The protease Prp from Thermotogota poses a problem of mixed chemistry at this site: its helices present nonpolar side chains interspersed with threonines, a histidine and charged groups. A binder has to cover the greasy surface without stranding polar groups away from water. All structures and changes in binding described here were computed, and none was measured at the bench.

Target sequence: MICCTVFRTATGYRGFEVTGHAGMARKGKDVLCAAVSILTTHTAMTIQEELGKKGTGKQTAGYFRFEITDTDETTDMLFRAFLKRMIGLSEEYPRKIKVEVKT

Starting minibinder: SKVEDFLKRLEKLFNSSDPGVDFREYQKALIKQFEEAKEDTDEEDFYKIIKEVFKTIKFFAEILKRSKE

Here is the predicted structure of the unmutated complex.
Amino acid sequence: MICCTVFRTATGYRGFEVTGHAGMARKGKDVLCAAVSILTTHTAMTIQEELGKKGTGKQTAGYFRFEITDTDETTDMLFRAFLKRMIGLSEEYPRKIKVEVKT
Amino acid sequence: SKVEDFLKRLEKLFNSSDPGVDFREYQKALIKQFEEAKEDTDEEDFYKIIKEVFKTIKFFAEILKRSKE
């Protein structure tokens, strides 16, 4: 199961942590892990490369963490869009993805 | 598998400190790698999942455009 935690503060969303494997043990579900990897990597790269906001994080097999401290309205919109898409995937694959927000 | 190779390449890309990565070429590479993974995946699941990815890429492009105005 993939566990997605999105971090929220009084000033907005600031990052996420994604752990686990959706269907890595079953070949027919590998694309779900690929999609989650794209969503996490694309969000982090957009914030760092296009907005110039240096983040901290790590990606290894079954783990992705990305956080920033210099949050603004634009980063908040990107993290909210990430969260919305992860919720959408969790609704389609409730036994594969779980999503929560941590304050 | 092609999906496993794709995931390993994503891990290397994120952990890389290469300052020369062109963001638009990065986006194209991501989409291409995901489409290549299609051959290893049930078609119904593939299209459900790829739709969410494309929504994200499109929305981020729109947000970035508005932030430059």
């Amino acid at each position: 199961m993939i566990c997605c935690t999105v971090f929220r503060t009084a000033t907005g969303y600031r990052g996420f942590e994604v752990t686990g494997h959706a269907g890595m043990a079953r070949k027919g579900k590998d694309v779900l892990c690929a999609a989650v990897s794209i969503l996490t990597t694309h969000t982090a790269m957009t914030i760092q490369e296009e907005l110039g906001k240096k983040g901290t994080g790590k990606q290894t097999a079954g783990y992705f963490r990305f956080e920033i401290t210099d949050t603004d309205e634009t980063t908040d919109m990107l993290f909210r869009a990430f969260l919305k898409r992860m919720i959408g995937l969790s609704e389609e694959y409730p036994r594969k993805i779980k999503v929560e927000v941590k304050t | 598998s092609k999906v496993e190779d794709f995931l390993k390449r994503l891990e290397k890309l994120f952990n890389s400190s290469d300052p020369g990565v062109d963001f638009r070429e990065y986006q194209k590479a991501l989409i291409k790698q995901f489409e290549e993974a299609k051959e290893d995946t049930d078609e119904e699941d593939f299209y459900k999942i790829i739709k969410e990815v494309f929504k994200t890429i499109k929305f981020f492009a729109e947000i970035l455009k508005r932030s430059k105005e």

The binder began with three helices against the target. Every mutation was made in the binder, on the best sequence so far, called the working design.

Design 1 combined F34Q and F60L, and predicted affinity fell sharply. In the binder's second helix, Phe34 had covered target Val31, Ala34, Ala35 and Ile38; in its third, Phe60 had rested on target His42, Thr43, Thr46 and Leu78. The variant could not be placed with confidence. Putting an amide on the nonpolar patch was a plausible cause, though the smaller residue at 60 may have contributed.

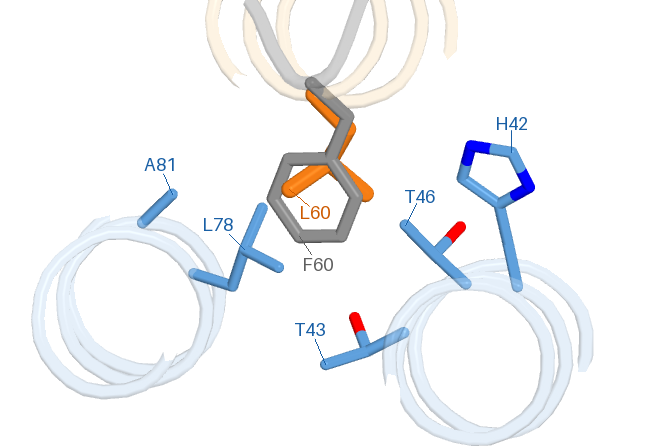
F60L beside target His42, Thr43, Thr46, Leu78 and Ala81, with the old side chain gray, the new one orange and target residues blue. Throughout, dashed lines are the polar contacts of just the one model drawn; a bond that most other predictions lack is treated as absent in the text.

With F23L and E52Q, design 2 came out about level in the prediction. Position 23, in the second helix, traded target His42, Thr46 and Glu50 for Met45. In the third helix, Gln52 gave up the salt bridge to target Arg85 but still lay against it and Leu89. The binder shifted, gaining contact with target Val31 as its first helix lost some, so gains and losses may have cancelled.

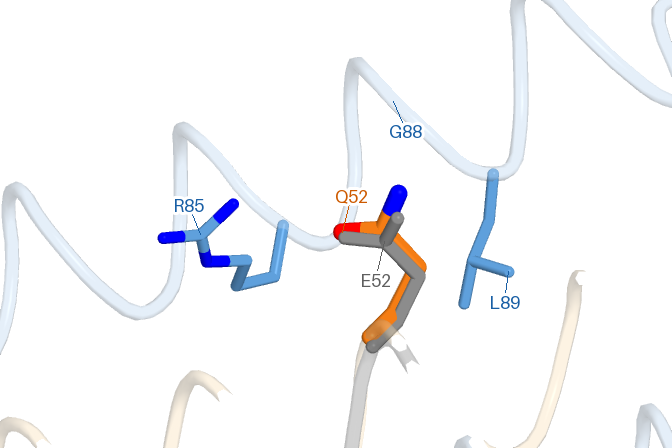
E52Q with target Arg85, Gly88 and Leu89.

D45M and E52R, in design 3, were expected to hurt. Binder Asp45, early in the third helix, had hydrogen-bonded to target Tyr93, and Glu52 had paired with target Arg85. No reliable complex emerged, but an arginine facing another arginine suggested charge repulsion.

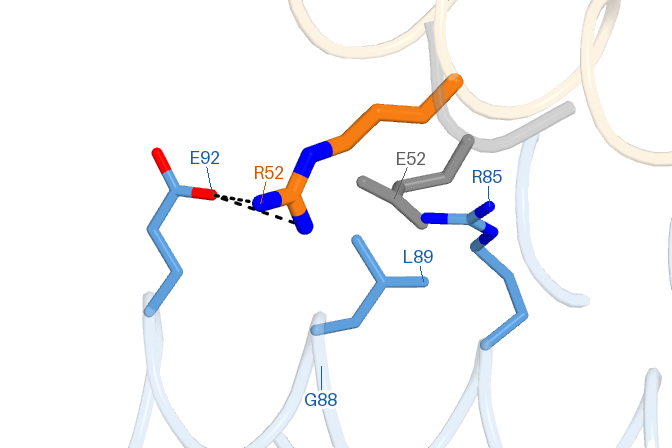
E52R near target Arg85, Gly88, Leu89 and Glu92.

Design 4 carried L10M, F34E, K55Y and F60L and underperformed badly in silico, with no dependable pose. Binder Leu10, in the first helix, had touched target Ser37 and Thr41, and Lys55, in the third, had lain against target Arg85. Burying a carboxylate where Phe34 had been would be costly, but both rings were again removed together, so blame could not be assigned.

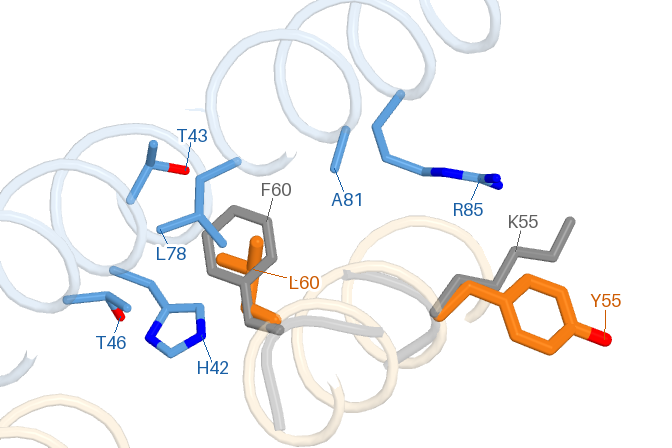
F60L and K55Y among target His42, Thr43, Thr46, Leu78, Ala81 and Arg85.

N15R and F23L left predicted affinity essentially unchanged in design 5. Binder Asn15, in the first helix, had only grazed target Gln59, and neither new side chain held a lasting contact. The ring at 23 appeared dispensable.

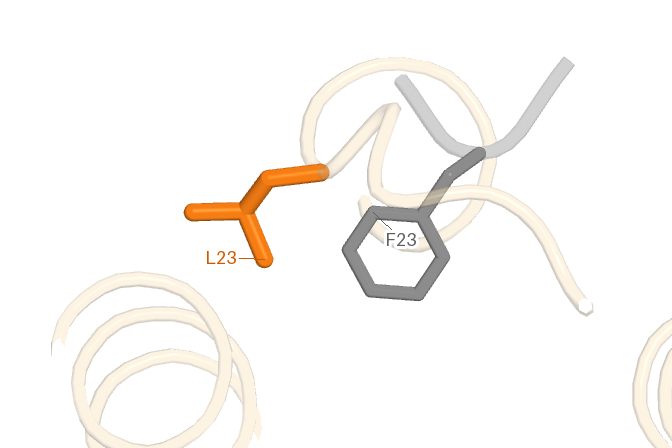
F23L, with the old binder overlaid on the new pose and no target residue near enough to draw.

Design 6, D45G with K48L, came out behind in the prediction, and its placement was uncertain. The mutations removed the side-chain hydrogen bond from binder Asp45 to target Tyr93 and the salt bridge from binder Lys48 to target Glu92. Losing these neighbouring links, or loosening the helix with glycine, could account for the result.

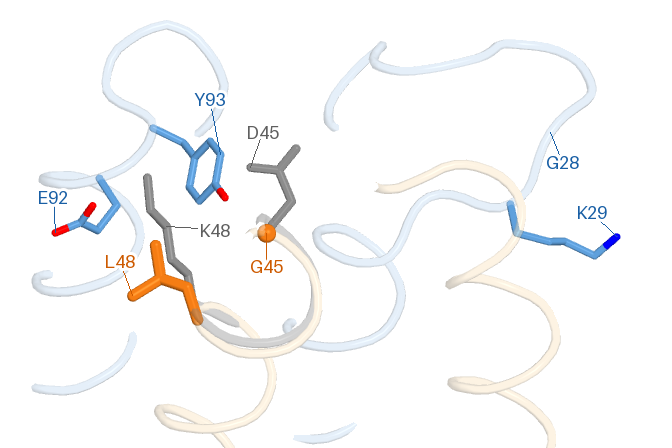
K48L and D45G near target Gly28, Lys29, Glu92 and Tyr93.

Q27L and T56G, in design 7, were expected to help, and both entered the working design. Binder Gln27, in the second helix, had touched target His42, whereas Leu27 made no steady contact. In the third helix, Thr56 had met target Leu39, while Gly56 just brushed Arg85. The binder resettled: its Ala37 and Phe46 reached target Val31 and its Phe60 reached Ala81, while the first helix shed contacts. Removing bulk at 56 may have let the third helix seat better, although neither mutation was tested alone.

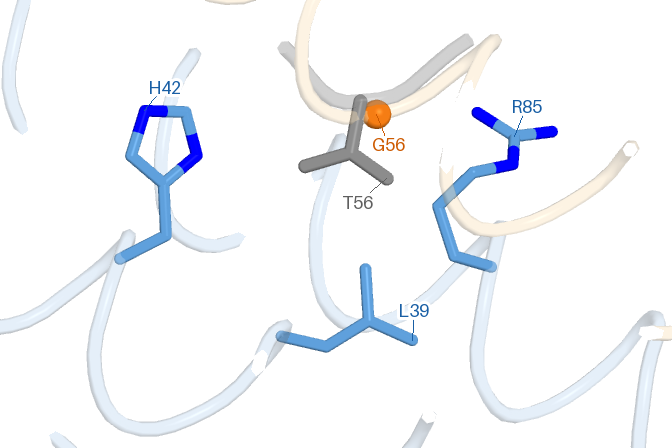
T56G with target Leu39, His42 and Arg85.

Predicted affinity dropped steeply for design 8, which introduced Y26F, E36H and L64Q and gave no trustworthy complex. In the second helix, binder Tyr26 had hydrogen-bonded to the backbone of target Ile38, which phenylalanine's ring cannot do, while Glu36 had scarcely reached target Lys29. Binder Leu64, late in the third helix, had contacted target Thr46, Glu50 and Leu51. The missing hydroxyl was one possible cause.

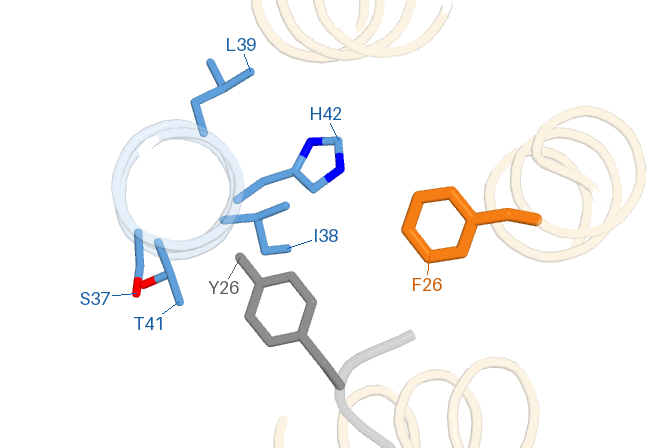
Y26F overlaid on the earlier pose, beside target Ser37, Ile38, Leu39, Thr41 and His42.

Design 9 changed the third helix with I49H, E52Y, K55Y and I63D, and finished far behind in the prediction. Binder Ile49 had nestled among target Met24, Val31, Leu32 and Tyr93, and Ile63 against target Met77 and Leu78. No pose was dependable. Polar groups on both greasy patches probably cost packing, while the tyrosines crowded target Arg85 or at least removed its salt bridge.

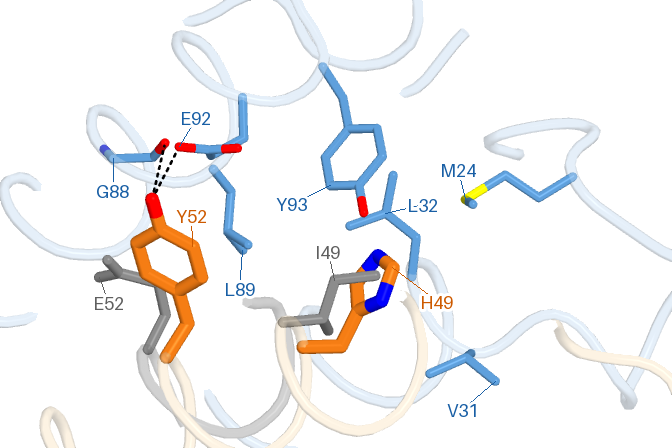
I49H and E52Y among target Met24, Val31, Leu32, Gly88, Leu89, Glu92 and Tyr93.

D40L and K55Q made no clear difference in silico in design 10. Binder position 40, ending the second helix, still touched target Lys29, and position 55 still touched target Arg85. Neither charge seemed decisive.

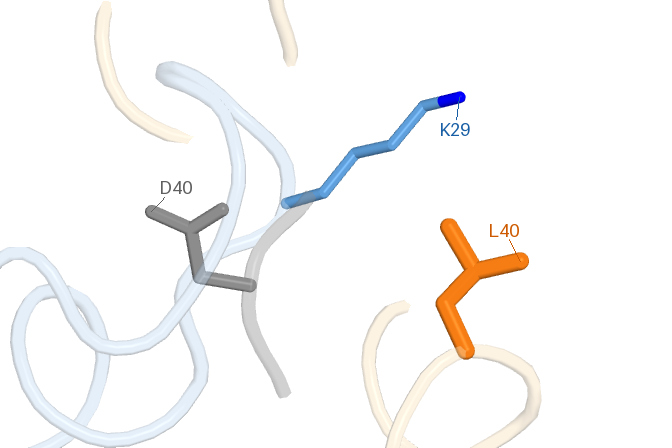
D40L beside target Lys29, with the old binder overlaid on the new pose.

Design 11 paired D45E with F60N, and predicted affinity held about steady. Binder Glu45 kept a hydrogen bond to target Tyr93. Asn60 covered less surface than the ring but hydrogen-bonded to target His42, perhaps repaying the lost packing.

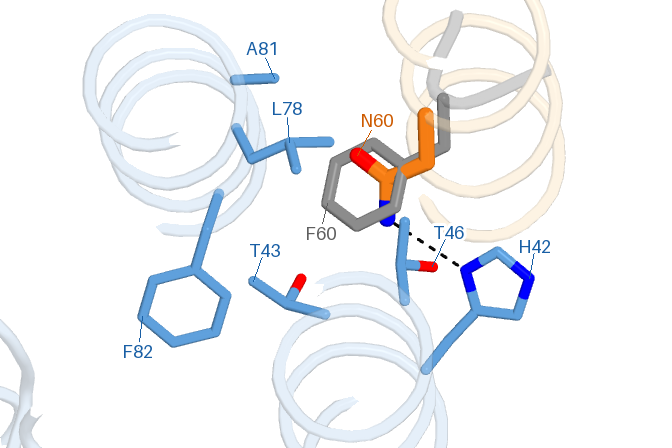
F60N with target His42, Thr43, Thr46, Leu78, Ala81 and Phe82.

F23I, L30I and L64F together underperformed in silico in design 12. Binder Ile23 moved from target His42 to Met45, Ile30 in the second helix stayed on target Ile38, and Phe64 kept leucine's partners. A salt bridge from binder Lys68 to target Glu50 disappeared, but otherwise the contacts explained little.

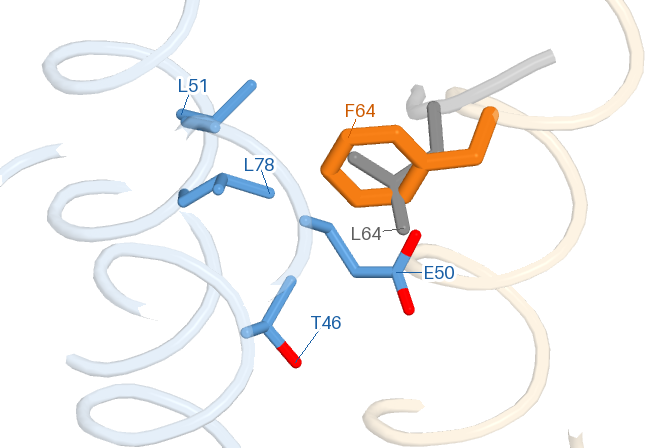
L64F near target Thr46, Glu50, Leu51 and Leu78.

Design 13, with F23L, I57V and F60N, came out ahead in the prediction and became the working design. Binder Leu23 lay on target Met45, Val57 in the third helix remained on target His42, and Asn60 hydrogen-bonded to that histidine. F23L and F60N had each appeared in neutral designs, so the gain may have come from the smaller valine or from reducing bulk around His42 collectively.

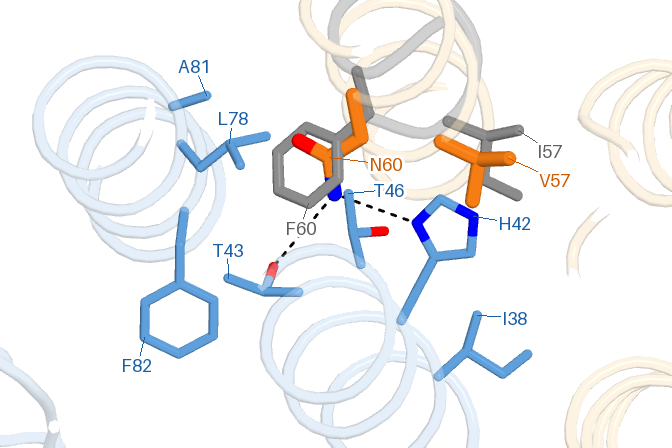
F60N and I57V around target Ile38, His42, Thr43, Thr46, Leu78, Ala81 and Phe82.

Predicted affinity rose with D18L and I63M, so design 14 was carried forward. In the loop after the binder's first helix, Asp18 had just reached target Glu50, a like charge; Leu18 instead lay against target His42 and Met45. Binder Met63 kept its hold on target Met77 and Leu78. Exchanging an ill-placed acid for nonpolar contact was a reasonable explanation, though methionine's flexibility might also have helped.

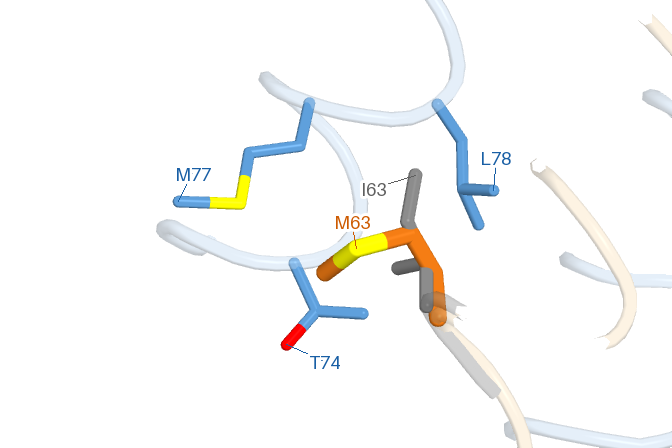
I63M with target Thr74, Met77 and Leu78.

Design 15 brought P19S, D45I, E52Q and L64N, outperformed the working design in silico, and replaced it. Binder Pro19 had hardly touched target Glu50, but serine, which has both a hydroxyl and a backbone NH, hydrogen-bonded to it. Binder Ile45 retained packing on target Tyr93 without the hydrogen bond, Gln52 hydrogen-bonded to target Arg85, and Asn64 kept contact with Glu50 alone. Better polar partnering of Glu50 may have driven the gain, but the mutations were not separated.

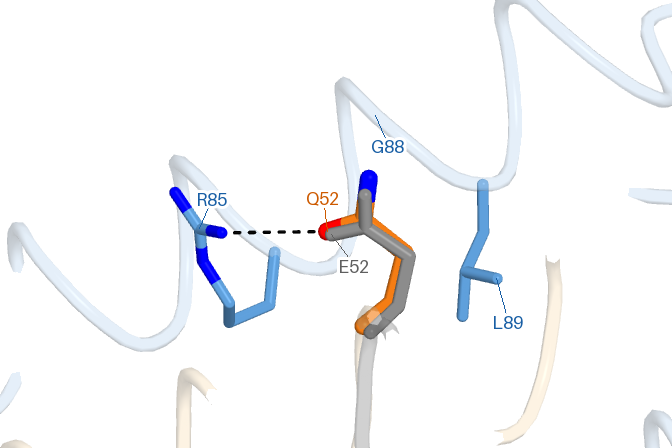
E52Q alongside target Arg85, Gly88 and Leu89.

L30K, K55L and S67K, in design 16, were expected to hurt severely, and the complex could not be modelled with confidence. Binder Leu30 had rested on target Ser37 and Ile38, Lys55 near target Arg85, and Ser67, late in the third helix, at the fringe of target Leu51. Any relief of repulsion at 55 was evidently outweighed, perhaps by burying a charge at 30.

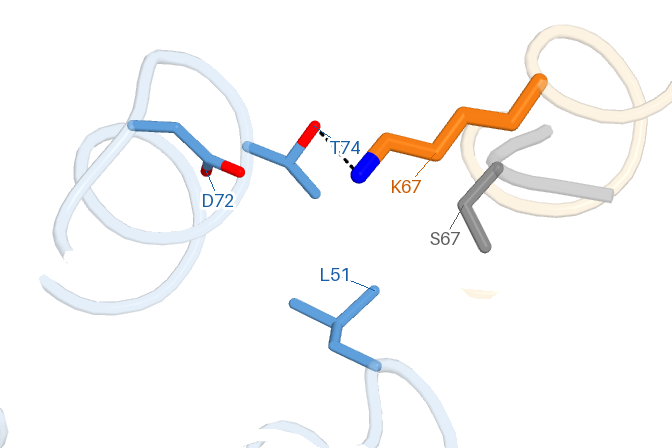
S67K near target Leu51, Asp72 and Thr74.

Design 17, A37V with M63V, fell well behind in the prediction. Binder Val37, in the second helix, pressed more fully on target Lys29 and Val31. Val63 reached target Leu78 but lost Met77, and binder Asn60 lost its hydrogen bond to target Thr43 and its contact with Thr46. Valine may have been too short at 63, too bulky at 37, or both.

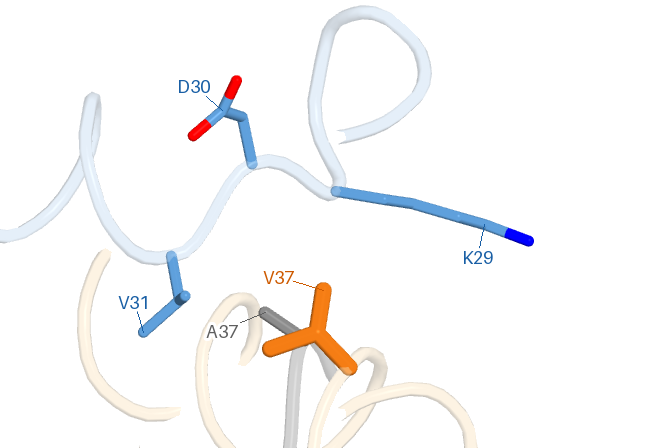
A37V beside target Lys29, Asp30 and Val31.

For L30K with I50A, design 18, predicted affinity fell a long way and no reliable pose remained. Binder Ile50, in the third helix, had made no lasting target contact, though it may have supported the fold. Suspicion again rested on a lysine facing target Ile38.

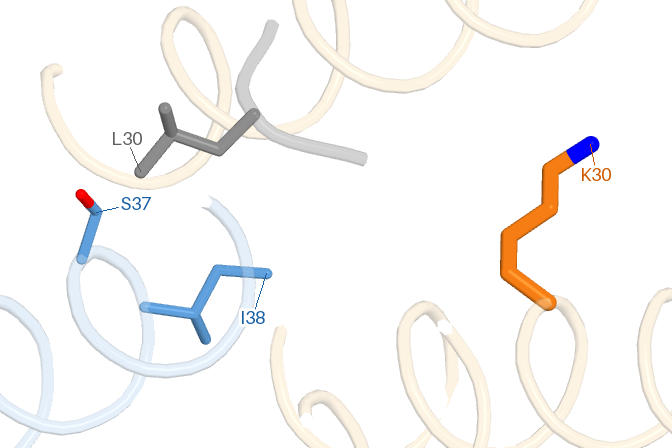
L30K overlaid on the earlier pose, next to target Ser37 and Ile38.

Design 19 combined L30K with K48R and underperformed heavily in silico, again without a credible complex. Arginine could in principle have preserved binder Lys48's salt bridge to target Glu92. With so conservative a partner, this was the strongest indication that position 30 did not tolerate lysine.

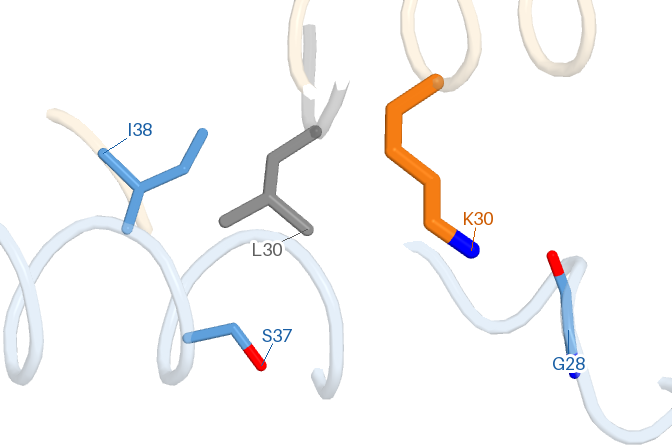
L30K overlaid on the earlier pose, with target Gly28, Ser37 and Ile38.

Design 15 was the best overall, with a confidently modelled interface and predicted binding far above the start. It carried D18L, P19S, F23L, Q27L, D45I, E52Q, T56G, I57V, F60N, I63M and L64N.

Final binder: SKVEDFLKRLEKLFNSSLSGVDLREYLKALIKQFEEAKEDTDEEIFYKIIKQVFKGVKFNAEMNKRSKE

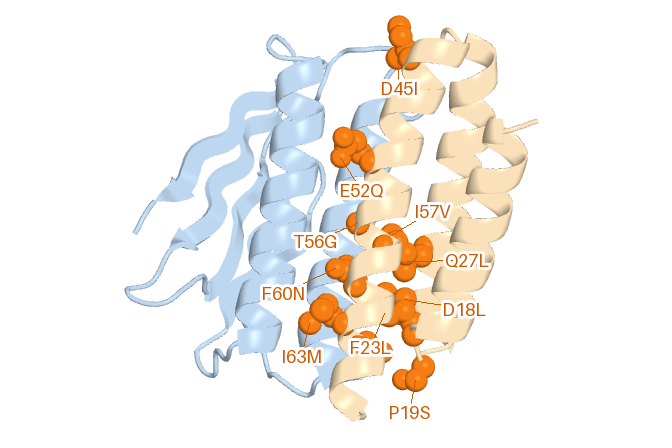
The whole final complex, with the target pale blue, the binder pale orange and side chains that differ from the start as orange spheres.

The predictions favored nonpolar cover for the target's Val31, Leu32, Ala35 and Ile38, supplied by binder Leu30, Phe34, Ile49 and Val53, and a long nonpolar side chain at 63 for target Met77 and Leu78. Around target His42 they favored modest bulk and hydrogen bonding, as with binder Gly56, Val57 and Asn60, with Leu18 alongside. Polar target residues were matched by binder Ser19 at Glu50, Gln52 at Arg85 and Lys48 at Glu92, while position 45 accepted either an acid or isoleucine against target Tyr93. The clearest thing to avoid was lysine at 30. On evidence from combined mutations, the predictions also disfavored polar residues at 34 and 49, arginine at 52, aspartate or valine at 63, and removal of the hydroxyl at 26.